# Editing an antibody Fv against a HigA family antidote protein

The target was an addiction module antidote protein of the HigA family, from Pseudomonadota.

Target sequence: MSGSRTTTEDDGLLDNVHPGAILREDFLIGSDVPLEEVATGAGIARERLEALLACSAPVDANTDLRLARYFGISEGFFLGLQIDFDLEEERRAHGDELARIARRAA

Starting Fv, numbered sequentially along each chain: VH: QVQLQESGPGLVKPSQTLSLTCSFSGFPISTDGVRAGWIRQPSGKGLEWLAYINDDDIKYYNPSLKSRLTISKDTSKNQVSLKITSVTAADTAVYFCARDYDFVTDYWGQGTLVTVSS VL: DIQMTQSTSSLSASVGDRVTITCRASQRGSFLLAWYQQKPGKAVKLLIYYASKLQSGVPSRFSGSGSGTDYTLTISSLQQEDFATYFCQQSSINTSTFGQGTKLEIK

A model of the two together, with the target as the first chain:
């Protein structure tokens, strides 16, 4: 049996959190700010912002710094979410393989 | 060491303004990514967020109370203050000062009881 | 605004039990969710942040999980010191909302 390993077999696991979902759900939903104003205010191309909100593009350092300045949050907040997302994707996909790597002896 | 200390009036009469001050030590309230503010708890009830102010002086208020709340800070004294106007008995609560860092409320004061009574 | 509901106000358990406390968001879940412990005479203590990350210094018997609108705090083996009131909190840039609390009592 070689089924895809999913979070549904571990009721304790959350869906992996893309930084775009945090931007959409925790920064933009419930706000009156039109997306056009966010794009202009942060200096991020509209189509790039849309791809991020659709969780189809990663946050890079440039986007992180622009969002941090625009929303008044820590530099690295969104980039850190991206790092966490990428690491968790790799753990879910290759965890057994990674666990077999021995630690270097001191 | 991070410490948060509330100071408040104890007793306030209805219709008056409730004023609270929180003194922070162990970090500057001007620290990037930090929001400082207030949470309250009526006796035997849950926690209610009131307001935060961030390092750039952007203010965030609980929408249900916004018309009565004013938050401010004094960076030179490392203090954050809250005013609640037109108080009623419903404003009787323990008031906590709190630090929020990147959406994590990681430090809380001990709380100060304020009673609104004739 | 997101409303957070802890439908169980009080829960009785024995030392050694596995305990699950739930919190429901009124809208699709936010991953900026935290769990707190409150005891009389003590400062409120952060246990879990970002839905599932364990705060430094908190025992590993505490864990957080969630799916969709439902979030849980689990204590895998209840200890005497764990009898307290537990709150969830959802945060966003504009607001912060707490659940009503669940008091965990000794059976």
């Amino acid at each position: 049996m070689s089924g895809s390993r999913t979070t549904t077999e571990d009721d304790g696991l959350l869906d992996n959190v893309h930084p775009g979902a945090i931007l959409r759900e925790d920064f933009l939903i419930g706000s009156d700010v039109p997306l056009e104003e966010v794009a202009t205010g942060a200096g991020i191309a509209r189509e790039r912002l849309e791809a991020l909100l659709a969780c189809s593009a990663p946050v890079d350092a440039n986007t992180d710094l622009r969002l941090a300045r625009y929303f008044g949050i820590s530099e690295g907040f969104f980039l850190g979410l991206q790092i966490d997302f990428d690491l968790e994707e790799e753990r879910r996909a290759h965890g057994d393989e990674l666990a077999r790597i021995a630690r270097r002896a001191a | 060491q991070v410490q948060l200390q509330e100071s408040g009036p104890g007793l306030v009469k209805p219709s008056q303004t409730l004023s609270l001050t929180c003194s922070f030590s162990g970090f500057p309230i001007s620290t990037d990514g930090v929001r400082a503010g207030w949470i309250r708890q009526p006796s035997g009830k849950g926690l209610e967020w009131l307001a935060y102010i961030n390092d750039d002086d952007i203010k965030y208020y609980n929408p249900s109370l916004k018309s009565r709340l004013t938050i401010s800070k004094d960076t030179s004294k490392n203090q954050v203050s809250l005013k609640i106007t037109s108080v009623t008995a419903a404003d009787t609560a323990v008031y906590f000062c709190a630090r929020d860092y990147d959406f994590v409320t990681d430090y809380w004061g001990q709380g100060t009881l304020v009673t609104v009574s004739s | 605004d997101i409303q957070m509901t802890q439908s169980t106000s009080s829960l009785s358990a024995s030392v050694g039990d596995r305990v699950t406390i739930t919190c429901r968001a009124s809208q699709r879940g936010s991953f900026l969710l935290a769990w707190y412990q409150q005891k009389p005479g003590k400062a409120v203590k952060l246990l879990i942040y970002y839905a599932s990350k364990l705060q430094s210094g908190v025992p590993s018997r505490f864990s957080g999980s969630g799916s969709g609108t439902d979030y849980t705090l689990t204590i895998s083996s209840l200890q005497q010191e764990d009898f307290a009131t537990y709150f969830c909190q959802q945060s966003s840039i504009n607001t912060s909302t707490f659940g009503q609390g669940t008091k965990l009592e000794i059976k």

Nothing was measured in a lab, so every structure and outcome here is a computed prediction.

## Trial 1: heavy D102V

Versus the starting design, which served as the first baseline, heavy D102V was probably a far weaker binder. The aspartate, in CDR-H3, had hydrogen bonded to S74 in a target loop and rested against target F77. Valine has no side-chain oxygen, so losing that bond was a plausible cause, although the variant could not be placed reliably enough to check. The edit was dropped.

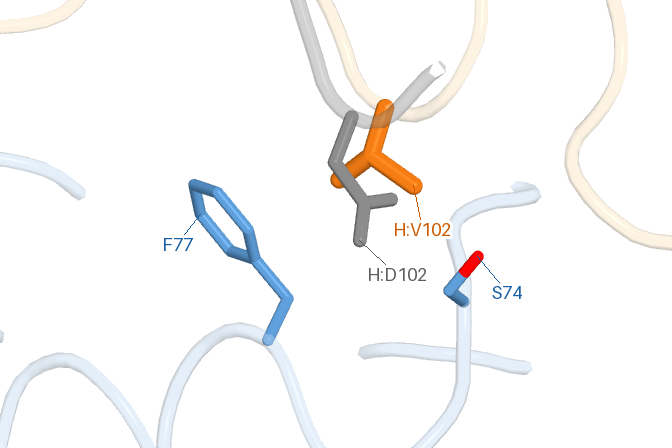
Heavy D102V beside target S74 and F77, with the old side chain gray, the new one orange and target residues blue. The close-ups each come from a single predicted structure, whose polar contacts are dashed; the text counts only contacts that most of the models share.

## Trial 2: light R28E + Y50D

The binder with light R28E + Y50D was predicted to bind much less avidly than the baseline. Light R28 in CDR-L1 had grazed target E25, and light Y50 in CDR-L2 had grazed target F77. No trustworthy pose emerged for the variant. Putting an acid beside a glutamate or beside a hydrophobic ring could each have hurt, but their effects could not be separated. Neither edit was kept.

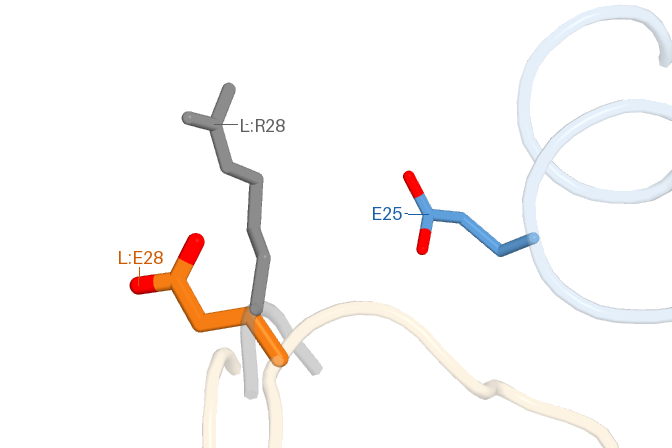
Light R28E with target E25.

## Trial 3: heavy D32N

With heavy D32N, the binder was expected to bind more tightly. This CDR-H1 position only brushed target loop residues I73, S74 and E75, both before and after, so the contacts did not explain the gain. Asparagine keeps roughly the shape of aspartate without its charge, which may have eased repulsion from target E75. This variant became the baseline.

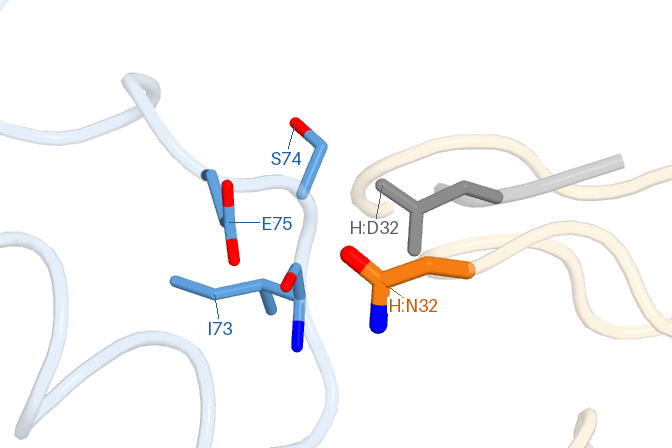
Heavy D32N near target I73, S74 and E75.

## Trial 4: light L32R

The light L32R variant's predicted affinity fell sharply. The leucine, in CDR-L1, had lain against D26 on a target helix. Arginine might look like a natural partner for that acid, but the variant had no dependable pose. Target F27 and F77 were also nearby, so a long, charged side chain may have been a poor match for the aromatic surroundings. The baseline stood.

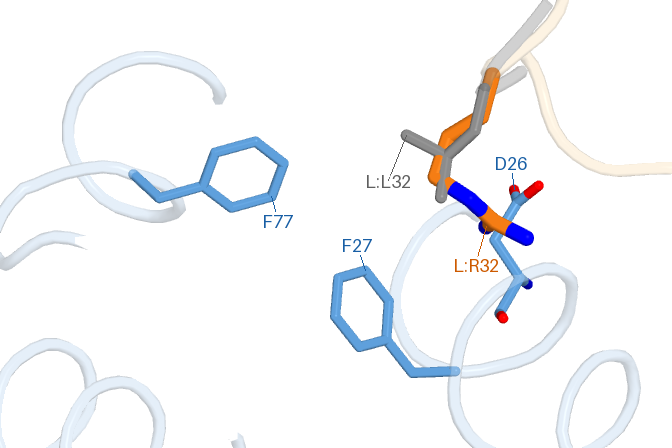
Light L32R laid onto the earlier design's pose, with target D26, F27 and F77.

## Trial 5: light L32F + I93L

Light L32F + I93L reinforced the modelled interaction. Where light L32 had leaned only on target D26, phenylalanine also reached target F27 and F77. In CDR-L3, light I93 had contacted target F27, S31 and F71, with a backbone hydrogen bond to S31; leucine retained just the packing against S31 and F71.

The added contact between aromatic rings looked like the likelier benefit, but this trial alone could not assign credit. Both edits joined heavy D32N in the baseline.

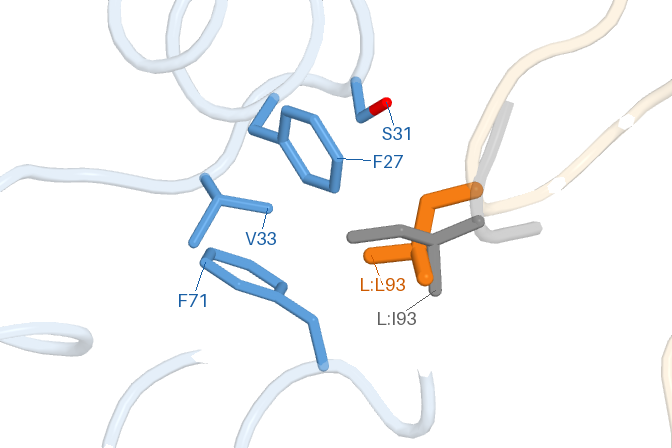
Light I93L among target F27, S31, V33 and F71.

## Trial 6: light F31L

With light F31L, binding was expected to decrease relative to the baseline. This CDR-L1 phenylalanine had sat against target I22 and L81, both helical, while its backbone hydrogen bonded to target D26. Leucine preserved the bond and the I22 contact but traded L81 for target F77. The smaller side chain presumably covered this hydrophobic patch less well, and light F31 stayed.

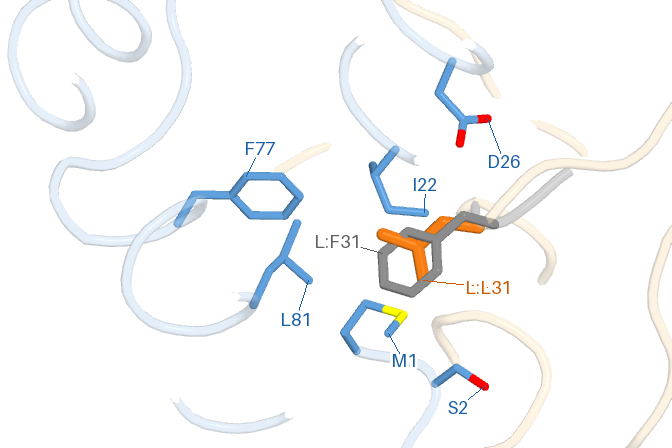
Light F31L with target residues including I22, D26, F77 and L81.

## Trial 7: light S52G

Versus the baseline, light S52G was probably about as good a binder. The CDR-L2 serine had made no lasting contact, and glycine only skimmed target G3. The pose moved and light F31 picked up target F77, with no clear net benefit. The serine side chain seemed to contribute little, and the edit was not carried forward.

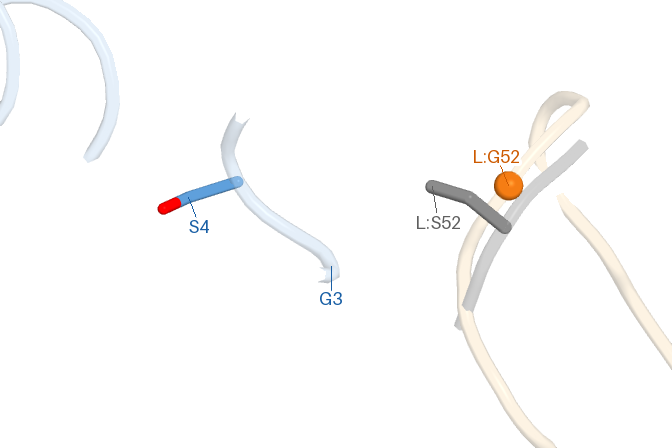
Light S52G near target G3 and S4.

## Trial 8: heavy I58D

The binder with heavy I58D was predicted to bind about as avidly as the baseline. Neither residue at this CDR-H2 position made steady contact with the target, although the pose shifted. That probably explained why even a swap from hydrophobic to charged was tolerated. The baseline kept its isoleucine.

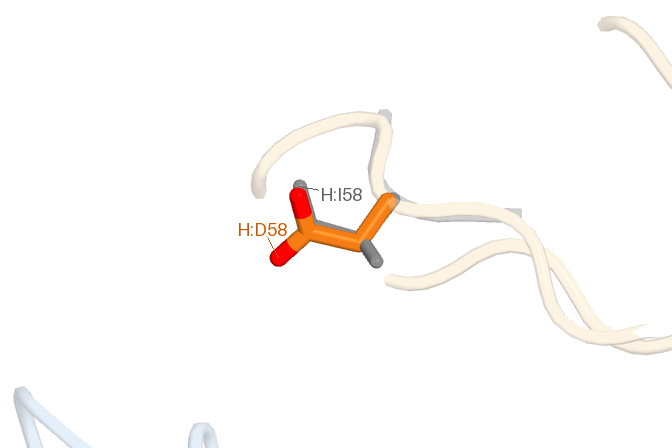
Heavy I58D, with no target residue close enough to draw.

## Trial 9: heavy D102H + light R28N

With heavy D102H + light R28N, the binder was expected to bind far less tightly. Heavy D102 had hydrogen bonded to both the backbone and side chain of target S74 while packing against S74 and F77. Light R28 had no persistent contact in this baseline.

The variant's placement was too uncertain to read. Disrupting the bonds to target S74 was the likelier cause, in line with heavy D102V, though a share for light R28N could not be excluded. Both edits were discarded.

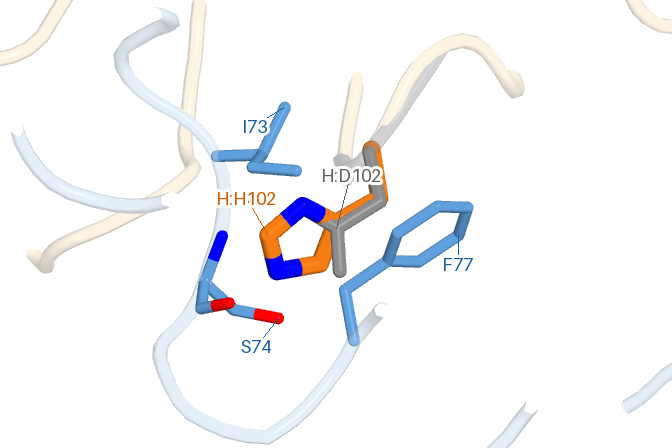
Heavy D102H laid onto the earlier design's pose, with target I73, S74 and F77.

## Trial 10: light F32L

The light F32L variant's predicted affinity decreased. Going back to leucine kept the contact with target D26 but gave up target F27 and F77. As the pose shifted, light F31 lost its backbone bond to target D26, light Y50 left target F77, and heavy D102 stopped packing against target S74. New contacts from heavy F103 to target F77 and light F31 to target V17 did not make up the difference.

Because light L93 stayed in place, this reversal isolated the phenylalanine and supported its contribution in trial 5. Light F32 was retained.

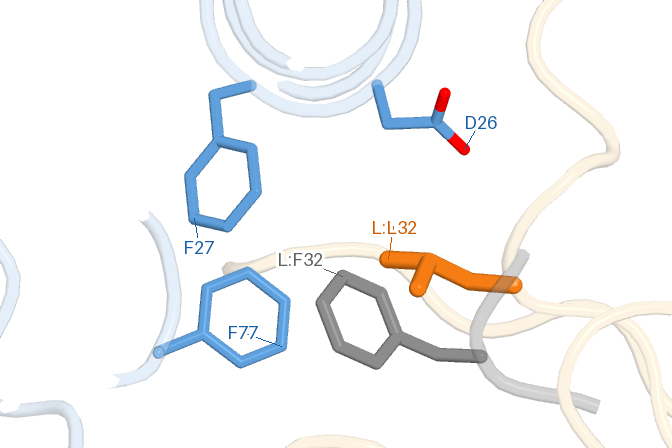
Light F32L facing target D26, F27 and F77.

## Trial 11: heavy D56E

Heavy D56E left the predicted strength of the interaction essentially undisturbed. The CDR-H2 aspartate had no stable contact, whereas the longer glutamate formed a salt bridge with target R69. Surface salt bridges often barely repay the cost of shedding water and ordering flexible side chains, which may have been the case here. The edit was not adopted.

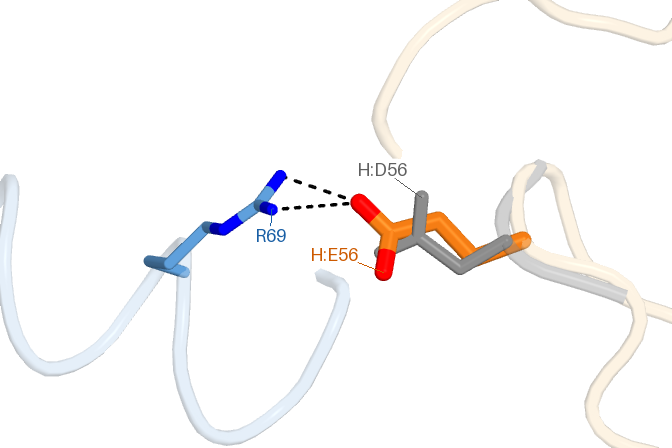
Heavy D56E with target R69.

## Trial 12: heavy V34L + light F32L

Once heavy V34L + light F32L were introduced, binding was expected to drop relative to the baseline. Heavy position 34, in CDR-H1, had no steady target contact with either side chain. Light L32 again reached target D26 but missed F27 and F77.

The pose moved much as in trial 10, and light L93 also exchanged its packing against target S31 for a backbone-to-backbone bond with target D26. Light F32L alone had already been unfavorable, and heavy V34L did not rescue it. Neither was kept.

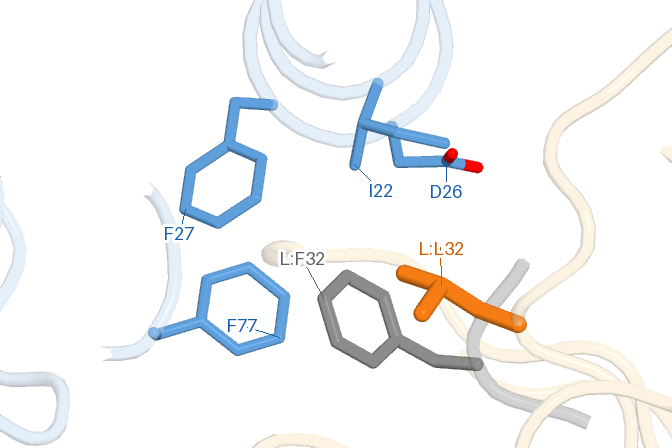
Light F32L with target I22, D26, F27 and F77.

## Trial 13: light L93T

Compared with the baseline, light L93T was probably the weaker binder. Leucine had nestled against target S31 and F71, while threonine made only glancing contact with target F27 and F71. The pose shifted, and neighboring light N94 lost its hydrogen bond to the backbone of target S31.

Contacts gained elsewhere, including a salt bridge from heavy D56 to target R69, did not compensate. Threonine was likely too short or too polar for this spot, and light L93 remained.

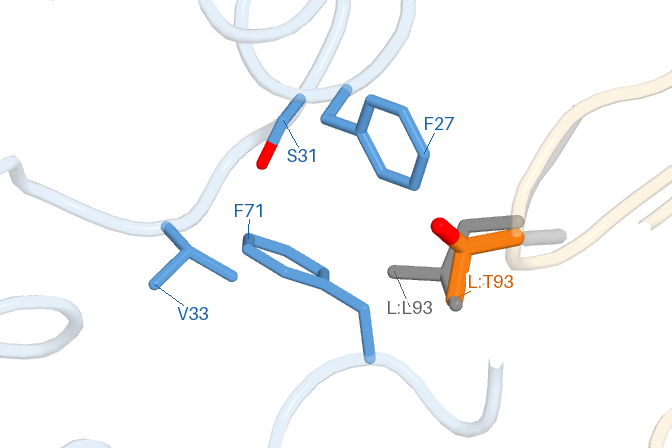
Light L93T among target F27, S31, V33 and F71.

## Trial 14: light G29R + F32V

The binder with light G29R + F32V was predicted to bind far less avidly than the baseline. In CDR-L1, light G29 had brushed target E25 and D26, and arginine merely brushed E25. Valine lost the packing that light F32 had made with target F27 and F77 and hardly reached D26.

In the shifted pose, the hydrogen bonds from light F31 to target D26 and light N94 to target S31 disappeared. Losing the ring fitted the earlier leucine results, but replacing a flexible glycine could also have strained the loop. Both edits were dropped.

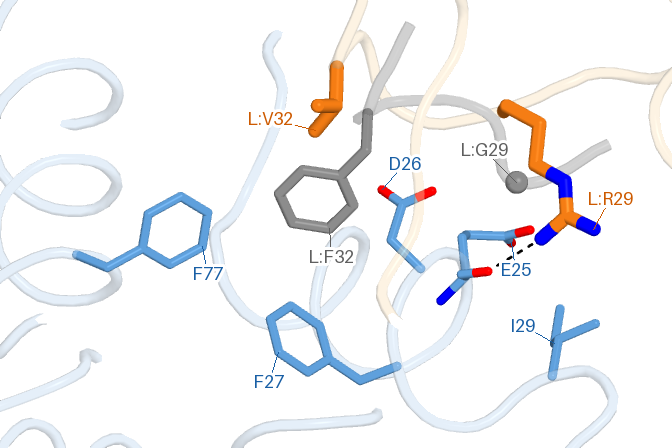
Light G29R + F32V with target E25, D26, F27, I29 and F77.

## Trial 15: heavy D102F

The heavy D102F variant's computed affinity decreased. Phenylalanine lay against target S74, G76 and F77 but lacked the aspartate's hydrogen bonds to S74. The binder repositioned, bringing heavy D55 to target S74 and heavy I58 and Y60 to target G72, while heavy Y101, light Y50 and light L93 each lost packing.

The ring's contacts may have made this loss milder than with valine, but they apparently could not replace the polar bonds. Heavy D102 stayed.

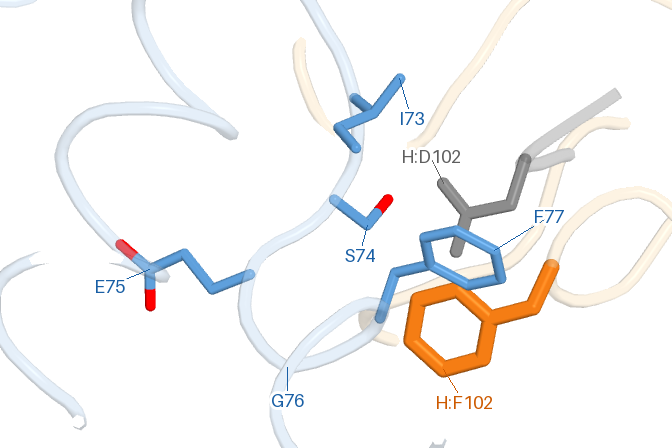
Heavy D102F alongside target I73, S74, E75, G76 and F77.

## Trial 16: heavy N32L

Heavy N32L strengthened the predicted interaction. Asparagine had only grazed target S74, whereas leucine settled against G72 in the same target loop as the pose adjusted. Glycine leaves its backbone accessible, which may have given the nonpolar side chain a surface to lie on. Like asparagine, leucine also avoided a negative charge near target E75. The edit entered the baseline.

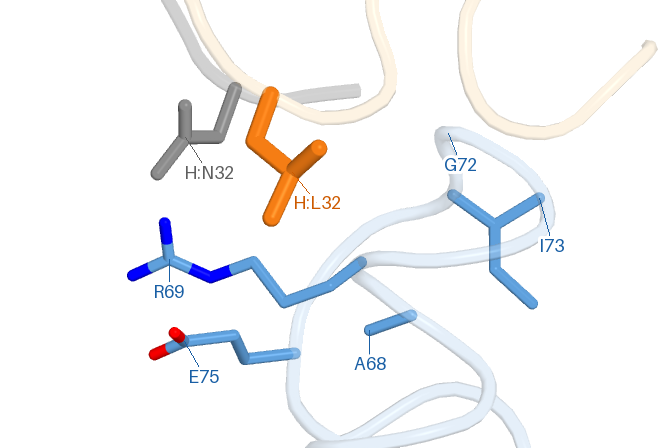
Heavy N32L near target A68, R69, G72, I73 and E75.

## Trial 17: light F32W

With light F32W, the binder was expected to bind much less tightly. In this baseline, light F32 contacted target I22, D26, F27 and F77. Tryptophan kept all but I22, and light S30 lost its hydrogen bond to target D26. These modest changes only partly explained so large a drop; the bulkier ring may have crowded a site that fitted phenylalanine closely. The edit was rejected.

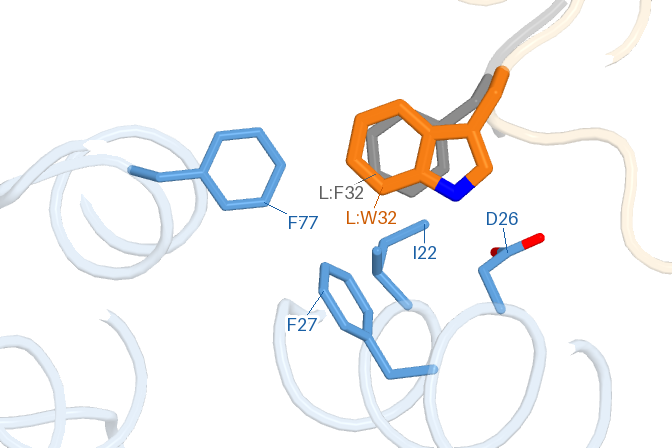
Light F32W with target I22, D26, F27 and F77.

## Trial 18: light F31I

For light F31I, binding was expected to decline relative to the baseline. Phenylalanine had spanned target I22, F77 and L81 and made a backbone bond to target D26, but isoleucine held only I22. Light S30 went from hydrogen bonding with target D26 to simply touching it, and light F32 lost target I22. As with leucine, a smaller aliphatic side chain seemed unable to stand in for the ring. The baseline was unchanged.

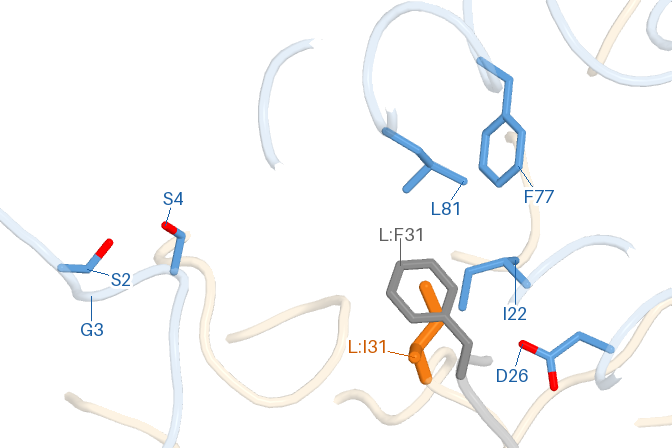
Light F31I with target residues including I22, D26, F77 and L81.

## Heavy D32L + light L32F + light I93L

The best design of the series came from trial 16 and was predicted to bind far better than the start. It carried heavy D32L, reached by way of asparagine, together with light L32F + I93L.

Final sequence: VH: QVQLQESGPGLVKPSQTLSLTCSFSGFPISTLGVRAGWIRQPSGKGLEWLAYINDDDIKYYNPSLKSRLTISKDTSKNQVSLKITSVTAADTAVYFCARDYDFVTDYWGQGTLVTVSS VL: DIQMTQSTSSLSASVGDRVTITCRASQRGSFFLAWYQQKPGKAVKLLIYYASKLQSGVPSRFSGSGSGTDYTLTISSLQQEDFATYFCQQSSLNTSTFGQGTKLEIK

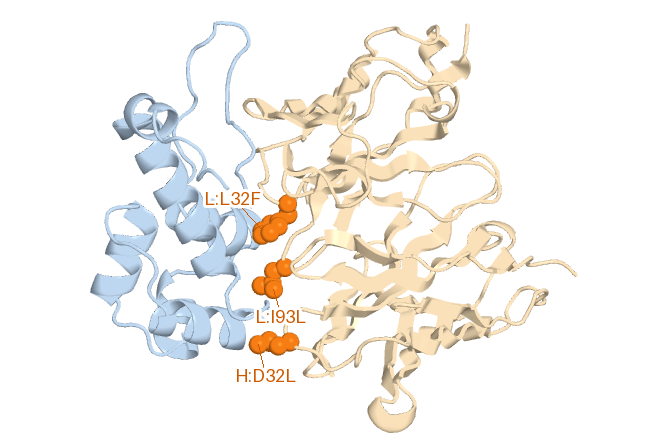
The whole final complex, with the target pale blue, the binder pale orange and side chains that differ from the start as orange spheres.

## What this target wanted from a binder

On the light chain, the predictions favored phenylalanine at both 31 and 32, together covering target I22, F27, F77 and L81, with light S30 and the light F31 backbone hydrogen bonding to target D26. Smaller aliphatic residues fared worse at both positions, and arginine and tryptophan fared far worse at 32. At light 93, beside target S31 and F71, hydrophobic leucine was preferred to threonine, though it was never compared with isoleucine in isolation.

On the heavy chain, the predictions favored aspartate at 102 for its bonds to target S74, and an uncharged residue at 32, with leucine the best of those tried. Heavy Y101 and F103 and light Y50 and N94 also lined the final interface, but none was tested alone. Edits at light 52 and heavy 56 and 58 made little difference, even when one added a salt bridge.

The changes to avoid, by these predictions, were replacing heavy D102, resizing either light-chain phenylalanine at 31 or 32, and placing acids together at light 28 and 50.